# Designing a minibinder against a PucR family transcriptional regulator

The target was a PucR family transcriptional regulator from an unclassified Streptomyces.

Target sequence: MRLEPERRVFAVAELRVPQLVAMAVRQERARCAEALLSGLHEREDWPVLRETLVAWAECGFQLVGTARRLAVHRNTLLYRLAKIEELSTRDVRDPRTAMALYLACLADAL

Starting binder sequence: QSVLDLLKKLAKNDDGGSDKDFIKAVKEFAKKIIKKLKKKKSEKLIGIAESLKAPIAKAFEDEKDPDIAKEAEKVVKELEEAINN

Predicted complex (target, then binder):
């Protein structure tokens, strides 16, 4: 057996090469998602910020619909989006940027 | 896997990634969802696939490259088909 990190089959009994590759890919995916969400993922209020990002994308990047879905005033939503922008150093109002953050939020569902 | 690396480049501050790289990352993410749905239909995966349609459509709504716009439409259609199959 090879001693590369993705090939630690003896530490986990009879893992086969495909299973070792899948474990390495999962760890790389978690690192990449954490990098995209850096500055956000570590926060105590991350559940609120994540919910905001998800609703923002799923409501088509529209203030009124998103605020309604989150059951908050539009000014509360604007505050949360501005916080996400400051913490992530990204323009969350740009749909493609917001889409990238949204997909990072969904990555752990896979 | 390379999907997340592409998204990282597109989101971080890459001068970057062409619109082709972005649609490629979106397609790869959608393909992973579709593959999992074909393997085992769960309410969670159906919900994710359903929820992806609107933001993908919106992110490419004003796309000027007809090939990229068509690819985005195809991704949404493939998600819909996987949900309904």
């Amino acid at each position: 057996m090879r001693l590369e990190p993705e090939r630690r089959v003896f530490a986990v009994a009879e893992l086969r090469v495909p299973q070792l590759v899948a474990m390495a890919v999962r760890q790389e995916r978690a690192r990449c998602a954490e990098a995209l969400l850096s500055g956000l993922h570590e926060r105590e209020d991350w559940p609120v910020l994540r919910e905001t990002l998800v609703a923002w994308a799923e409501c088509g990047f529209q203030l009124v619909g998103t605020a309604r879905r989150l059951a908050v005033h539009r000014n509360t939503l604007l505050y949360r989006l501005a916080k996400i922008e400051e913490l992530s150093t990204r323009d969350v109002r740009d749909p493609r940027t917001a889409m990238a953050l949204y997909l990072a939020c969904l990555a752990d569902a896979l | 896997q390379s999907v997340l690396d592409l998204l990282k480049k597109l989101a971080k501050n890459d001068d970057g990634g062409s619109d082709k790289d972005f649609i490629k990352a979106v397609k790869e993410f959608a393909k992973k969802i579709i593959k999992k749905l074909k393997k085992k239909k769960s309410e969670k995966l159906i919900g994710i696939a359903e929820s992806l349609k609107a933001p993908i459509a919106k992110a490419f709504e004003d796309e000027k490259d007809p090939d990229i716009a068509k690819e985005a439409e195809k991704v949404v259609k493939e998600l819909e088909e996987a949900i309904n199959n």

Every structure and effect reported here came from computational prediction rather than measurement.

## K8R+F29E+I56F+K58F

Computationally, the binder carrying K8R+F29E+I56F+K58F bound far less favorably than the starting design. Originally, binder K8 lay against target A35 and L36, F29 against target L103, L106 and L110, I56 against target M99, and K58 against target G60 and F61. The variant could not be placed reliably. A charge facing those leucines was plausibly costly, but no mutation was isolated. The start remained the working design.

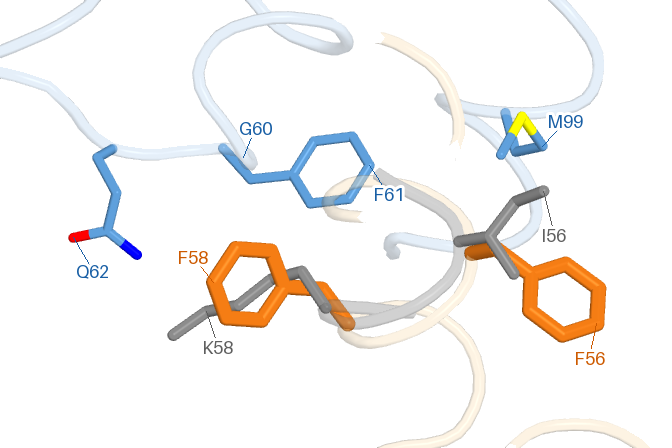
Binder K58F and I56F near target G60, F61 and M99, with old side chains gray, new ones orange and target residues blue. Dashes in these pictures mark polar contacts in a single prediction; the discussion ignores those that don't recur across predictions.

## L7F+E28K+F29E+A59R

Against the target, the L7F+E28K+F29E+A59R form was predicted to perform far worse than the working design. Binder L7 had touched target A100 and L103, binder A59 had made a backbone hydrogen bond to target R96, and binder E28 had lacked a steady partner. No dependable complex emerged. F29E was again a suspect, although added bulk at binder positions 7 and 59 could also have interfered.

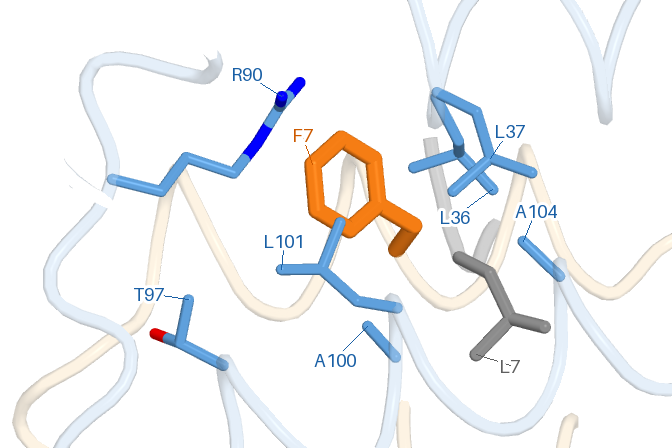
Binder L7F, laid onto the earlier pose, near target L36, A100 and A104.

## V26I+F29E+P55F+A59R

The V26I+F29E+P55F+A59R variant looked, in prediction, like a much worse binder than the working design. Binder V26 had only grazed target L103, whereas binder P55 had nestled among target A57, F61, M99 and Y102. The variant's placement was too uncertain to read contacts from. The recurring F29E suggested a common cause without proving it.

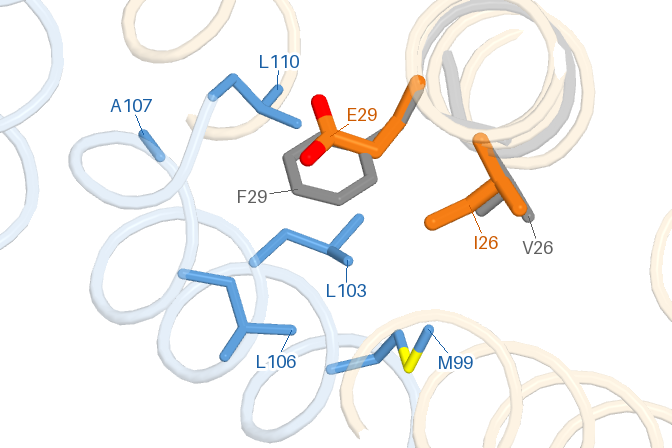
Binder F29E and V26I, laid onto the earlier pose, near target M99, L103, L106 and L110.

## D5E

Relative to the working design, D5E seemed to leave predicted complex formation unaffected. Binder D5, in helix 1, had sat near the similarly charged target E28, while the longer glutamate had no steady contact. Binder L7 gained packing with target L36, and binder K8 with target C32. Any relief of repulsion apparently mattered little, and D5E was not kept.

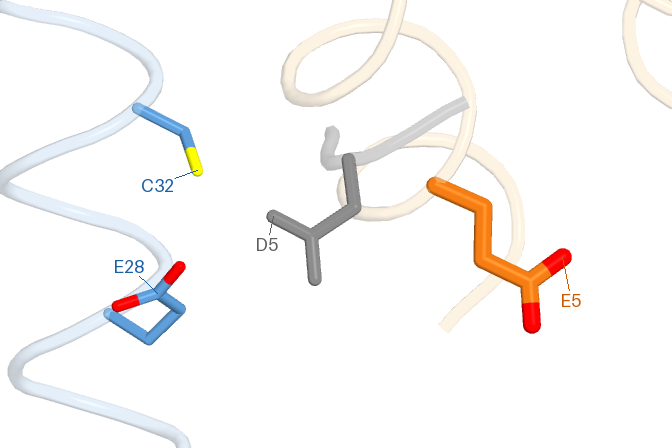
Binder D5E near target E28 and C32.

## V3I

Carrying V3I, the binder formed a modelled interaction that roughly matched that of the working design. Neither side chain at this helix 1 position engaged the target consistently, which probably explained the indifference. Binder L7 and A11 picked up target L36, and binder K8 reached target C32, without evident benefit. Valine stayed.

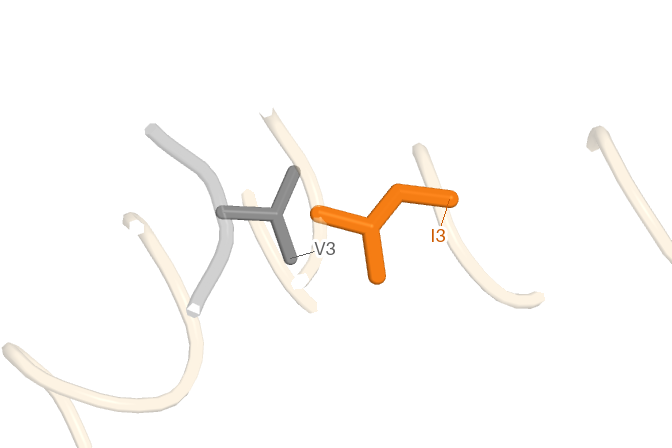
Binder V3I, with no target residue close enough to draw.

## L4M

L4M, within the binding region, had a neutral influence on predicted binding and was set aside. Binder L4 had rested on target R29, C32 and A107. In a shifted pose, methionine retained only target C32, which binder K8 now touched too. The leucine's broader packing therefore appeared dispensable.

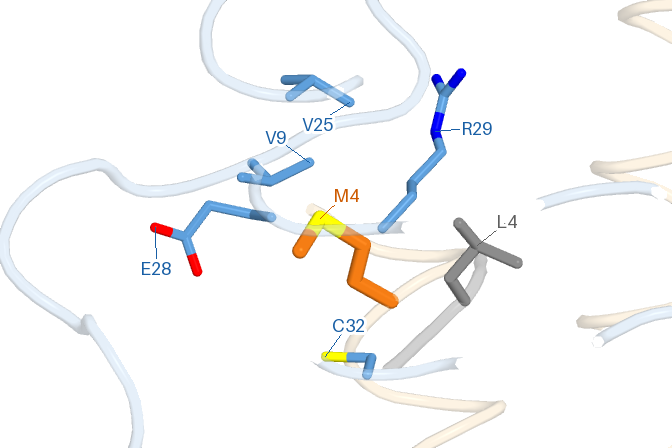
Binder L4M near target E28, R29 and C32, with the old binder laid onto the new pose.

## A59D

Computationally, the binder carrying A59D bound much less favorably than the working design, so alanine was retained. Binder A59, in helix 3, had hydrogen-bonded through its backbone to target R96. An aspartate might have been expected to pair with that arginine, yet no trustworthy pose resulted. Perhaps the position was too enclosed for a larger, charged group, a reading also compatible with the A59R variants.

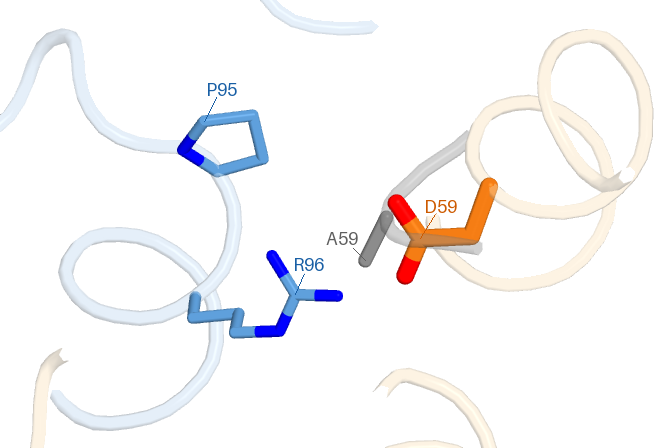
Binder A59D beside target P95 and R96.

## F22L

Against the target, the F22L form was predicted to perform far better than the working design, and replaced it. Binder F22, in helix 2, had leaned on target R96 and M99; leucine kept both and added target A100. Binder L7 gained target L36 and A104, and binder A11 gained target A35, while binder I33 lost target L110. The smaller, still hydrophobic side chain may have let helix 1 settle closer to the target.

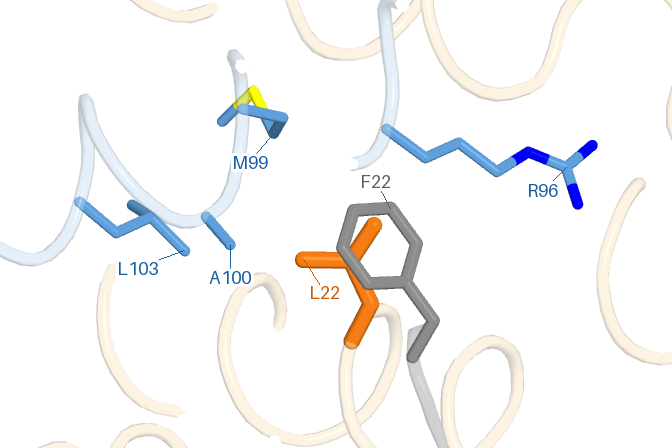
Binder F22L among target R96, M99, A100 and L103.

## A11G+K58Q+F60V+E63R

The A11G+K58Q+F60V+E63R variant looked like a far worse binder than the working design in the prediction, and was dropped. Binder G11 kept the backbone hydrogen bond to target R90 but lost alanine's packing on target A35 and L36. Binder Q58 held target G60 but not F61, and binder V60 no longer reached target R96. E63R traded a salt bridge with that arginine for a glancing contact with target P95.

The pose shifted, and binder D19 also lost its salt bridge to target R96. New hydrogen bonds elsewhere apparently could not offset the combined losses.

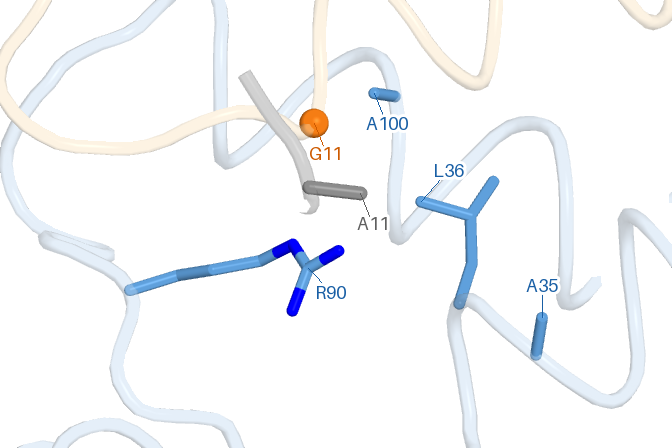
Binder A11G near target A35, L36 and R90.

## L4A+N13F+D19S+A54L

Relative to the working design, L4A+N13F+D19S+A54L seemed to favor predicted complex formation, and all four mutations were carried forward. Binder N13 had lacked a steady partner, but phenylalanine covered target R96, T97 and A100. Binder A54 had skimmed target E58, whereas leucine reached target C59 and G60. D19S exchanged packing and a salt bridge with target R96 for a hydrogen bond, and L4A gave up target C32.

As the pose shifted, binder L10 settled onto target L36, A100 and L103, largely taking over from binder L7. The new nonpolar packing plausibly helped, although no single mutation could be credited.

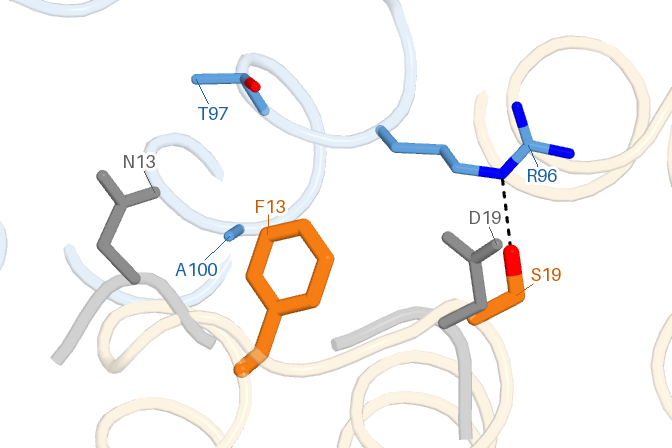
Binder N13F and D19S near target R96, T97 and A100, with the old binder laid onto the new pose.

## L7Y+F13N+L22I+D67E

Carrying L7Y+F13N+L22I+D67E, the binder formed a weaker computed interaction than the working design, which stayed unchanged. Binder L7 had merely brushed target R29; in a shifted pose, tyrosine contacted target C32, A33, L36 and A104 and hydrogen-bonded to the backbone of target L103 and A104. However, F13N removed the aromatic packing, L22I lost target A100, and binder L10 left target A100, L103 and A104. Binder position 67 had no steady contact either way. The losses seemingly outweighed what tyrosine added.

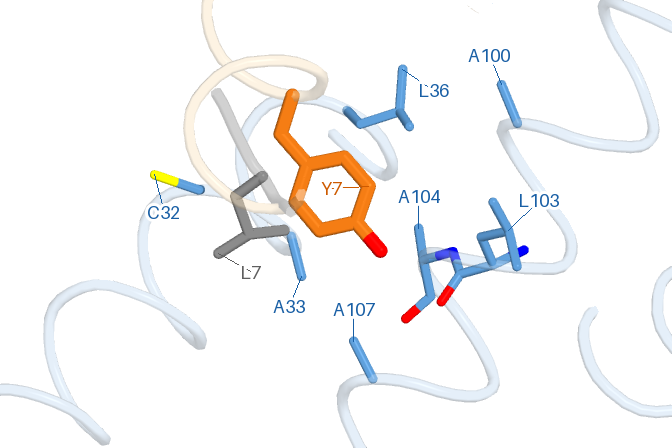
Binder L7Y near target C32, L36, L103 and A104, with the old binder laid onto the new pose.

## F29Y

Within the binding region, F29Y had a neutral influence on predicted binding and was not adopted. Both rings lay against target L103, L106 and L110. This patch apparently tolerated a hydroxyl when the aromatic ring remained, whereas the earlier glutamate had removed the ring and introduced a charge.

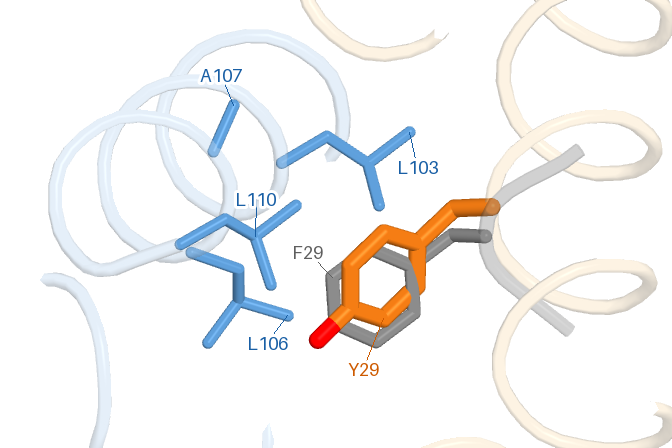
Binder F29Y beside target L103, L106 and L110.

## D62N

Computationally, the binder carrying D62N bound comparably to the working design, and aspartate stayed. Binder D62, in a loop, had formed a salt bridge with target R96. The neutral amide made no steady contact, and binder E63 lost its bridge to the same arginine. These charge pairs seemed to contribute little, perhaps because water competed for them.

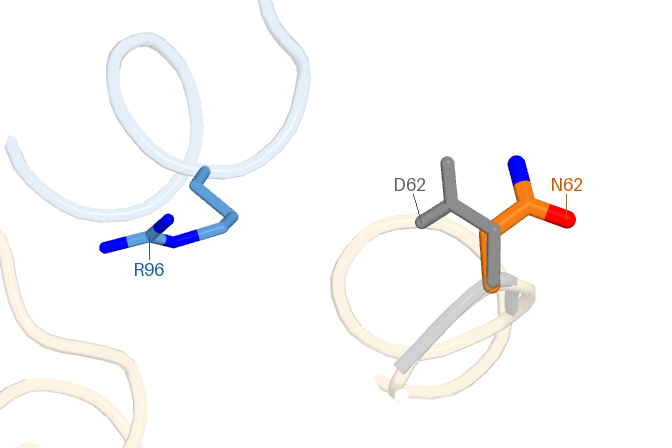
Binder D62N near target R96.

## P55F

Against the target, the P55F form was predicted to perform far worse than the working design and was discarded. Binder P55 had fitted among target A57, E58, F61, M99 and Y102. Phenylalanine instead touched target R96 and M99, with the binder in a different pose. The site probably suited proline's compact ring and lacked room for a large aromatic one.

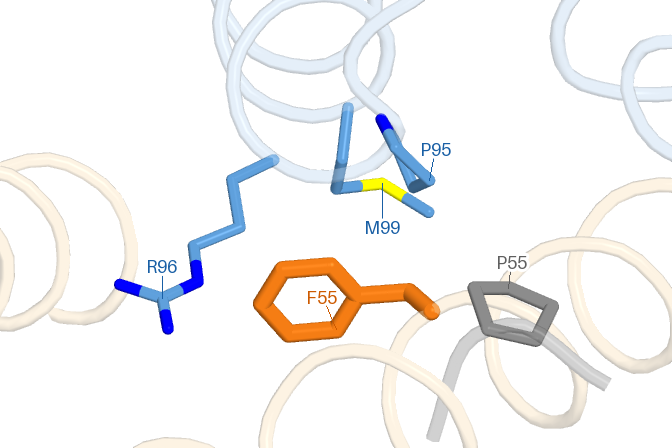
Binder P55F near target P95, R96 and M99, with the old binder laid onto the new pose.

## L7I+L10W+D14Y+L54E

As modelled, the L7I+L10W+D14Y+L54E variant looked like a much poorer binder than the working design and was not kept. Binder L10 had covered target L36, A100, L103 and A104, while binder D14 had touched target L36 and formed a salt bridge with target R90. After the pose shifted, binder I7, W10 and Y14 all lacked steady contacts, and binder E54 only grazed target E58 and G60. Tryptophan may have been too bulky for leucine's place, though its effect was not isolated.

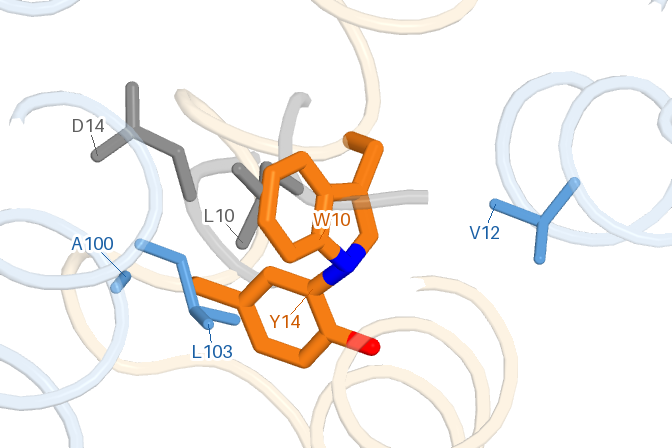
Binder L10W and D14Y with target V12, A100 and L103, the old binder laid onto the new pose.

## F13M+L22Y+A25S+P55Q

Relative to the working design, F13M+L22Y+A25S+P55Q seemed to strongly disfavor predicted complex formation and was rejected. Binder F13 and L22 had shared the surface around target R96 and A100, binder A25 had brushed target L103, and binder P55 had filled the site by target F61 and Y102. More polar side chains may have suited these places poorly, but without a reliable pose the contacts could not settle the cause.

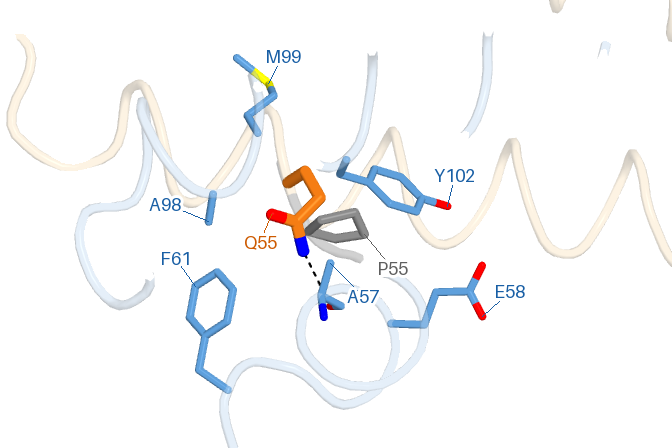
Binder P55Q near target A57, F61, M99 and Y102.

## The final design: L4A+N13F+D19S+F22L+A54L

The best design combined F22L with L4A+N13F+D19S+A54L. It was predicted to bind far better than the start, with a confidently modelled interface.

Final binder sequence: QSVADLLKKLAKFDDGGSSKDLIKAVKEFAKKIIKKLKKKKSEKLIGIAESLKLPIAKAFEDEKDPDIAKEAEKVVKELEEAINN

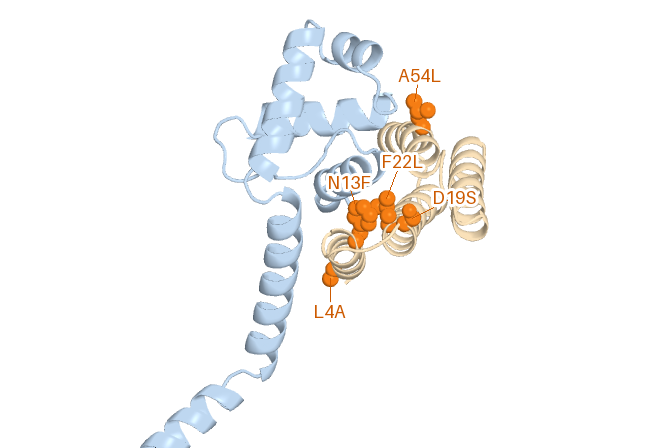
The whole final complex, with the target pale blue, the binder pale orange and side chains that differ from the start as orange spheres.

## What the predictions favored

The predictions favored hydrophobic side chains sized to their sites. The clearest cases were leucine rather than phenylalanine at binder position 22, against target R96, M99 and A100, and compact proline at binder position 55, beside target F61 and Y102. Alanine suited binder position 59, and either phenylalanine or tyrosine suited position 29, over target L103, L106 and L110.

Evidence from combined mutations also supported binder L10 against target L36 and L103, binder F13 over target R96 and T97, and binder L54 beside target C59 and G60. Among polar contacts, binder D14 paired with target R90 and binder S19 with target R96, although neither was tested alone. The salt bridges from binder D62 and E63 appeared dispensable, and conservative mutations at binder positions 3 to 5 changed little.

The predictions argued most directly against aspartate at binder position 59 and a bulky aromatic at 55. Less certainly, they disfavored glutamate at 29, tryptophan at 10 and giving up the aromatic ring at 13.